Mutating an antibody Fv against Stage 0 sporulation protein A homolog

The target was Stage 0 sporulation protein A homolog: MKTILYVDDNPLDIELTLEAIKENQILNPIIVANDGLEALAYLKSEGIYAKRKPGNPCMVLLDLKMPRMDGLEFLAIVKKAENYKRIPVILLTSSREESDLIKGYNLGVNAYVVKPLDFLALIEVVKQIGIFWAIINELPSE

The starting Fv, numbered sequentially along each chain, was: VH: QITLKESGPTLVKPTQTLTLTCTFSGFQVKYGKKTMSWIRQPPGKALEWLASIDDDDDKEYNPSLKSRLTVTKDTSKNQVVLTMTNMDPVDTATYYCAREVNYTFLYWGQGTLVTVSS VL: DIQMTQSPSSLSTSVGDRVTITCRASQDIDDKLAWYQQKPGKAPKLLIYDATRLLSGVASRFSGSGSGTDFTFTISSLQPEDVATYFCQQAKSSLPTFGQGTKLEIK

A model of the two together, with the target as the first chain:
Amino acid sequence: MKTILYVDDNPLDIELTLEAIKENQILNPIIVANDGLEALAYLKSEGIYAKRKPGNPCMVLLDLKMPRMDGLEFLAIVKKAENYKRIPVILLTSSREESDLIKGYNLGVNAYVVKPLDFLALIEVVKQIGIFWAIINELPSE
Amino acid sequence: QITLKESGPTLVKPTQTLTLTCTFSGFQVKYGKKTMSWIRQPPGKALEWLASIDDDDDKEYNPSLKSRLTVTKDTSKNQVVLTMTNMDPVDTATYYCAREVNYTFLYWGQGTLVTVSS
Amino acid sequence: DIQMTQSPSSLSTSVGDRVTITCRASQDIDDKLAWYQQKPGKAPKLLIYDATRLLSGVASRFSGSGSGTDFTFTISSLQPEDVATYFCQQAKSSLPTFGQGTKLEIK
């Protein structure tokens, strides 16, 4: 699927990110989960997602700090599951310094991006990890 | 692109009621509630939050001014309206509308100066 | 309500200098602090939210730090276009409150 699963509990980050992506005509469906439990329910097609069409998102944008299940707990579960461990994961961090620190933990994620995520940052990171083919956009002919 | 624009009178007399309209457009994402806010700034002074209203018609008012303020919305016109009664010269200020997210003001209109004098 | 105290009230310094502005909250607001830039006759512009997070398009010479009650805004190397009033705002409570502002000028 070309759905992006975006896991973040900060309304300001979410608003900035979603508006920036949509302003640049990225057409991928984006599902926002506000904690790791909601994100897992999405992957498993459970709870409020019980009627969703099965299938993995093309990528996960993941914030590590969330109330009910933080991003590290979510990541650990996903990376142990055969059905989910190959899903590309992009960690969203608060600063360059936080990114450098977290890289030292070798979390098995595909990339790190400092928040807020905008169009150029998204395009650069998906090219870096080789999944640019997953981006759906509608650009004017030039 | 997101735009916000305040409109209404620029001069009012003491005791009159001020009505300001904020017209907004360009918000393309339907995630969460859309909260719109009114904030004023007297010349050379600090900003003061006045009122907020969201998509569920939940309203919040600055307690020191609550008896004088009413905020309403017209979703079909993408408008939010502020009414402030019994205007006084100390209420002379630039009035802004803004998009509020998590009590932070992300996008601002250009503002409109309202002068209260005889 | 939560009072925000900003210092200094004004500051005059030279291009290239490091600028530091502080903001103190009357009670713990975690990291829920925003910094705004306001140029004369213009609307405020949000620069930093959640104490440390720069908005896209904001120059990297701007930074924020702190948590709890004490917060700092820094311009690492002042540029002529940075002449403005800067102010903090707490976003912890449903009654948003603003600092009085710091007017920044170039000598």

Every structure and outcome here came from a computational model, so take them as plausible predictions that have not been measured.

1. The first candidate was VL D50R, in CDR-L2. The aspartate made a hydrogen bond to target N10, but it also sat near another negative charge, target D13. With this mutation, predicted binding went downward, and the starting design stayed in place. The model could not settle on a pose for the complex. On charge alone, you might have expected arginine to suit that neighborhood. Perhaps the hydrogen bond mattered more than the repulsion, or perhaps the long side chain did not fit.

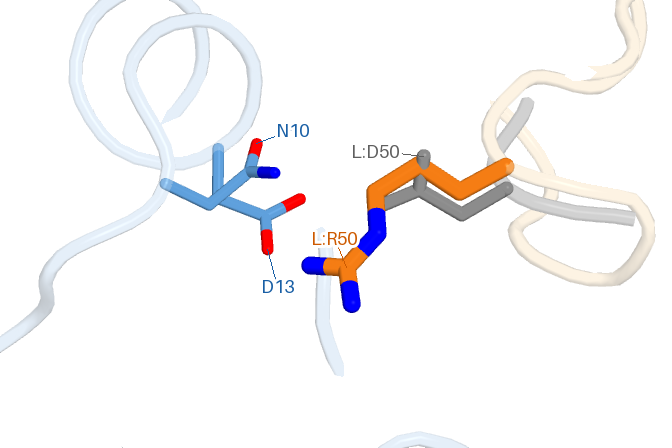
VL D50R with target N10 and D13, showing the old side chain in gray, the new one in orange and the target's residues in blue. Only one of the repeated predictions is pictured each time, with dashes for its possible hydrogen bonds; the text goes by what most predictions agree on, which may be fewer bonds.

2. Next door in the framework came VL Y49I. The tyrosine lay against L12, D13 and L16 on a target helix and hydrogen-bonded to D13. Predicted affinity worsened relative to the starting design, so the tyrosine stayed. There was no reliable pose to inspect, but isoleucine is shorter and has neither a flat ring nor a hydroxyl. It probably could not serve a patch that mixed leucines with an acid.

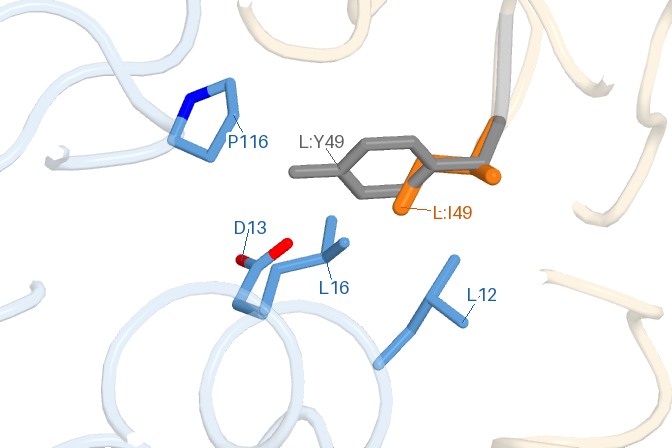
VL Y49I, laid onto the earlier design's pose, with target L12, D13, L16 and P116.

3. Over in CDR-H1, the candidate was VH Y31G. This tyrosine touched target I14 and L18 on the helix and V32 on a strand, and it hydrogen-bonded to target N34. When the mutation was modeled, the complex was destabilized, and the change was dropped. The antibody's placement became uncertain. Glycine likely left that hydrophobic patch uncovered, and it may also have loosened the loop.

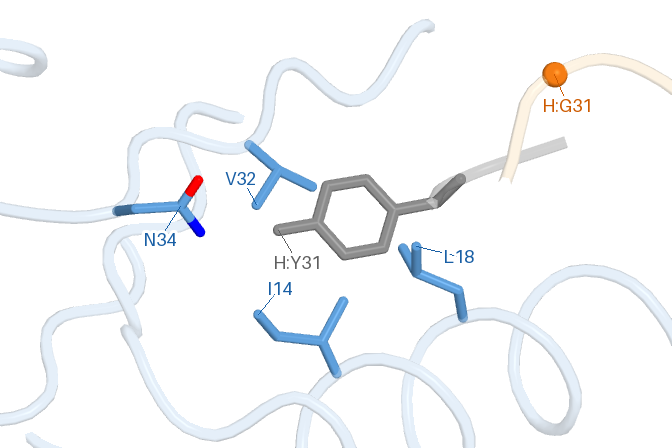
VH Y31G, laid onto the earlier design's pose, with target I14, L18, V32 and N34.

4. In the same loop, VH V29Y replaced a valine that rested against target L18, E19 and K22, with a backbone hydrogen bond to E19. The computed call was no real difference, and the valine was retained. Of those partners, the tyrosine kept only L18. The position apparently tolerated a large ring, though the contacts did not explain why the losses cost so little.

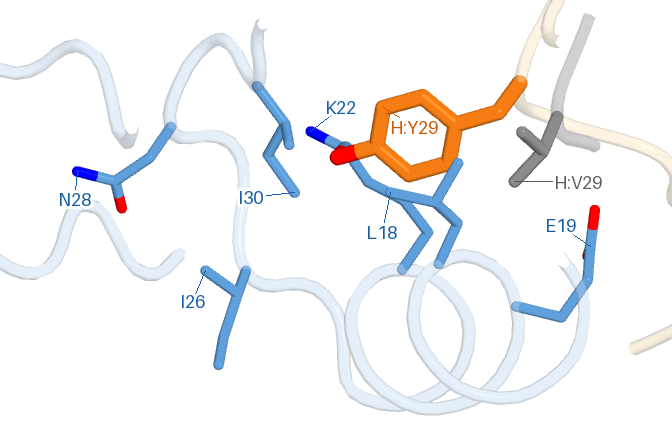
VH V29Y with target L18, E19, K22, I26, N28 and I30.

5. VL Y49W returned to the framework tyrosine that covered target L12, D13 and L16 and hydrogen-bonded to D13. The direction of predicted binding was downward, leaving the starting design still the best so far. No dependable pose emerged. Tryptophan is aromatic, but it is bulkier and lacks the hydroxyl. Taken with the isoleucine result, this suggested that the site favored tyrosine's particular shape and polar tip.

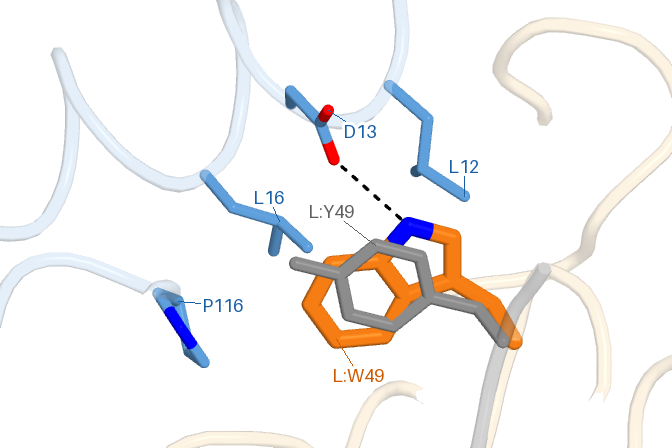
VL Y49W with target L12, D13, L16 and P116.

6. In CDR-H3, VH T104L changed a threonine that leaned on target L12. Modeled affinity worsened, and the mutation was set aside. The model gave no trustworthy arrangement of the partners. Leucine against leucine sounds like a natural match, but the small, branched threonine may have fitted the space better or helped hold the loop's shape.

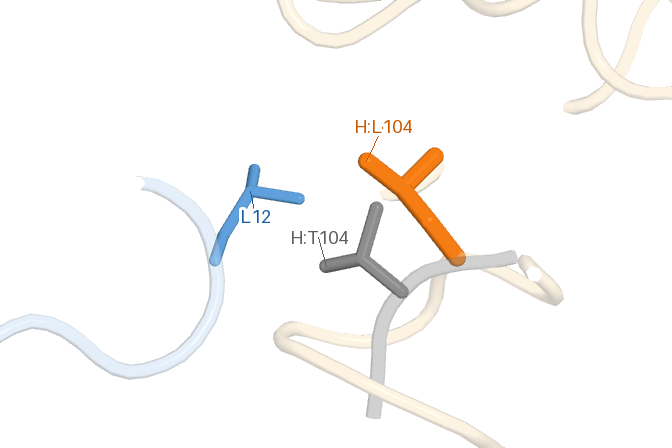
VH T104L with target L12.

7. VL K32H, in CDR-L1, altered a lysine that had no lasting contact with the target. When histidine was modeled there, the complex was destabilized, so the lysine remained. The pose was uncertain, and the contacts offered no explanation. An indirect effect on charge or on neighboring loops was possible.

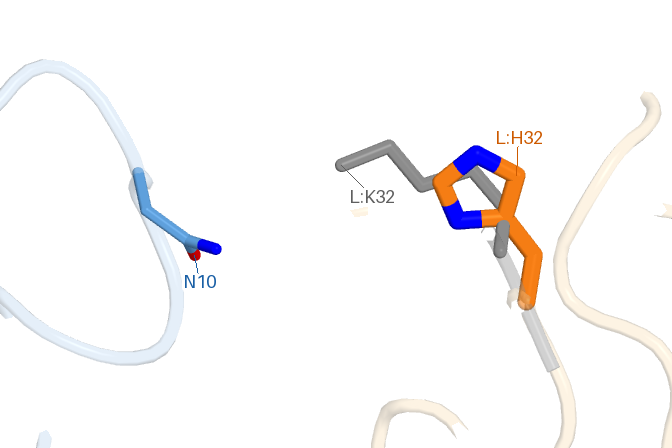
VL K32H with target N10.

8. Back in CDR-H1, VH G32N put a side chain on a glycine that made no consistent contact with the target. The prediction came out better, and this candidate became the best design so far. The asparagine hydrogen-bonded to the backbone of target P11 and to target E15. Nearby, VH V29 gained contact with E15 and lost target K22, while VH K34 gave up its salt bridge to E15. A short amide suits such hydrogen-bond acceptors, and the new bonds plausibly outweighed the losses.

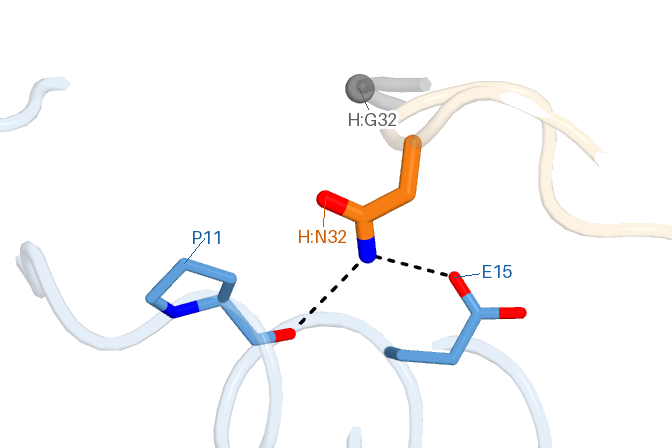
VH G32N with target P11 and E15.

9. On that new background came VH R99K, in CDR-H3, where the arginine formed a salt bridge with target E15. Expected affinity worsened against the best design so far, and arginine was kept. The lysine still made the salt bridge, so the contacts alone did not account for the result. Arginine's broad guanidinium group may have held the carboxylate in a better geometry.

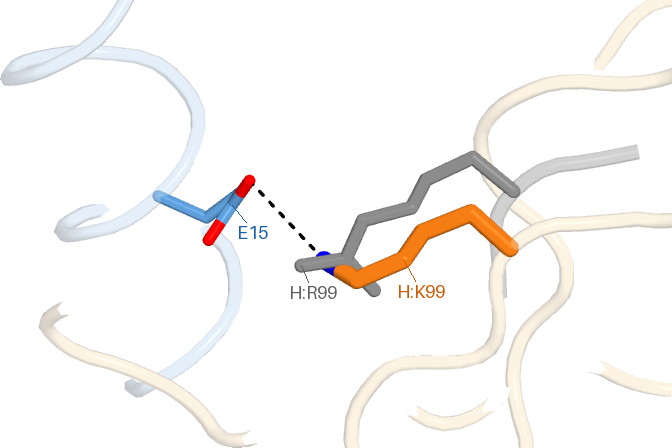
VH R99K with target E15.

10. VH Y31R revisited the CDR-H1 tyrosine, which at this stage lay against target I14 and V32 and hydrogen-bonded to N34. Predicted affinity worsened sharply, and the mutation was discarded. The arginine only grazed target I14 and L18. Its neighbors suffered too: VH V29 lost target E15, and VH N32 lost its hydrogen bonds to target P11 and E15. Together with the glycine result, this suggested that the ring both covered a hydrophobic patch and steadied the loop around it.

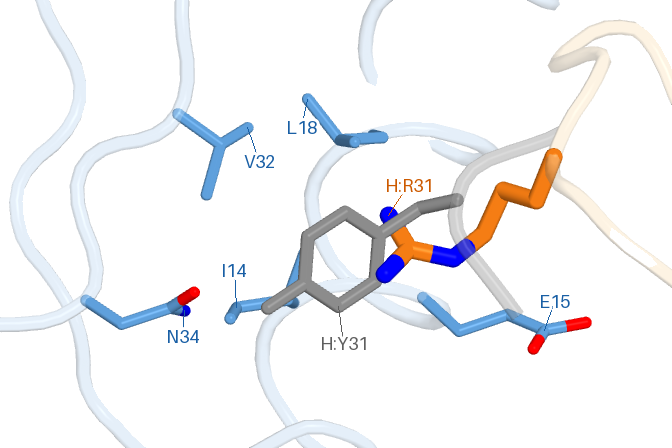
VH Y31R with target I14, E15, L18, V32 and N34.

11. In CDR-L2, VL L55M exchanged a leucine that sat against target L16. When it was modeled, the complex was stabilized, and the mutation joined VH G32N in the best design so far. Methionine touched the same L16, while target E19 lost its contact with VH I2 and its backbone hydrogen bonds with VH Q28 and V29. The contacts therefore did not readily explain the gain. The flexible, unbranched side chain may simply have settled more comfortably against the target leucine.

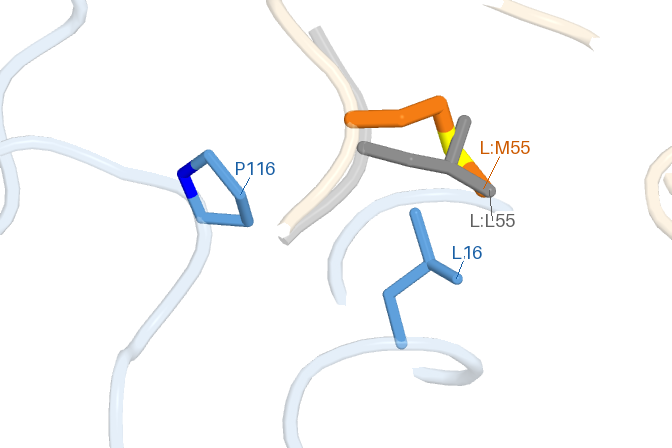
VL L55M with target L16 and P116.

12. Then came VH Q28F, in CDR-H1, where the glutamine by now rested on target K22. The computed call was better, and this mutation was carried forward as well. The phenylalanine itself had no persistent contact with the target. Instead, its neighbor VH F27 came to lie against target K22 and E23, and VH Q1 gained a backbone hydrogen bond to E23. The benefit was probably indirect, through a change in how the loop sat.

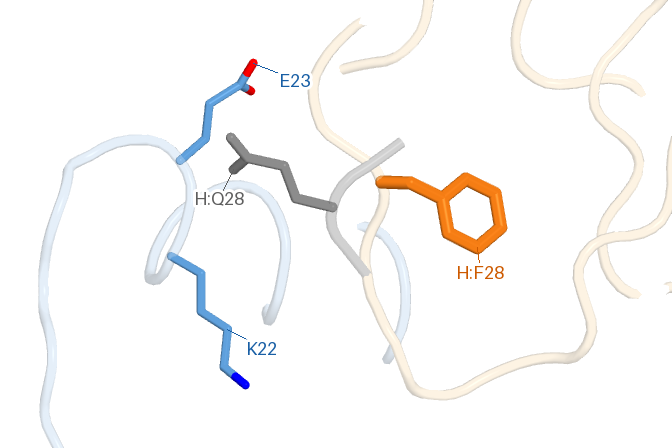
VH Q28F with target K22 and E23.

13. VL L95S, in CDR-L3, replaced a leucine that did not regularly touch the target. Predicted binding moved in neither direction to speak of, and the best design so far kept its leucine. The serine did not engage the target either, which likely explained why a smaller, polar side chain mattered so little.

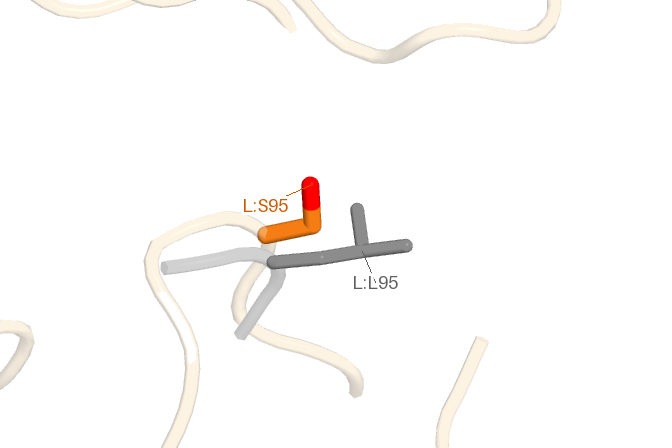
VL L95S, with no target residue close enough to be drawn.

14. VH L106D changed a CDR-H3 leucine that nestled against target L12 and L16. Modeled affinity worsened greatly, and the mutation was not adopted. The model could no longer place the antibody with confidence. The likely reason was that aspartate removed hydrophobic contact and put a charge beside leucines, which could not compensate it for lost water.

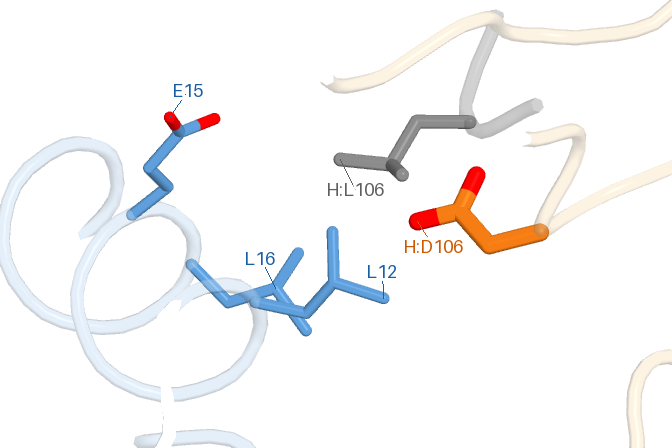
VH L106D with target L12, E15 and L16.

So the best design overall was candidate 12, carrying VH Q28F, VH G32N and VL L55M. It was predicted to be far better than the starting design, with moderate confidence in the modeled interface.

Its sequence was: VH: QITLKESGPTLVKPTQTLTLTCTFSGFFVKYNKKTMSWIRQPPGKALEWLASIDDDDDKEYNPSLKSRLTVTKDTSKNQVVLTMTNMDPVDTATYYCAREVNYTFLYWGQGTLVTVSS VL: DIQMTQSPSSLSTSVGDRVTITCRASQDIDDKLAWYQQKPGKAPKLLIYDATRLMSGVASRFSGSGSGTDFTFTISSLQPEDVATYFCQQAKSSLPTFGQGTKLEIK

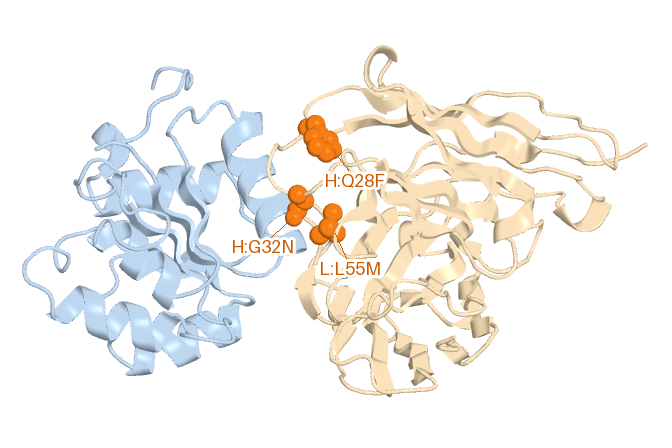
The whole final complex, with the target in pale blue, the binder in pale orange and the side chains from VH Q28F, VH G32N and VL L55M as orange spheres.

What, then, did this target want from a binder? The predictions favored covering its helical surface from P11 to E23, matching hydrophobic and polar patches in turn. Around target L12 and L16, they favored leucine at VH 106, methionine at VL 55 and threonine over leucine at VH 104, with a tyrosine at VL 49 that also bonded to target D13. Over target I14, L18 and V32, they favored another tyrosine, VH Y31, reaching to target N34.

For the polar contacts, the predictions preferred arginine at VH 99 and asparagine at VH 32 against target E15, and aspartate over arginine at VL 50 beside target N10. Phenylalanine at VH 28 seemed to help other residues reach target K22 and E23. VH 29 and VL 95 each tolerated the one substitution tried.

The predictions argued most strongly against putting a charge on the hydrophobic patches, as at VH 31 and VH 106. They also disfavored histidine at VL 32, stripping the ring from VH Y31 or VL Y49, and even the conservative-looking swaps VL Y49W and VH R99K.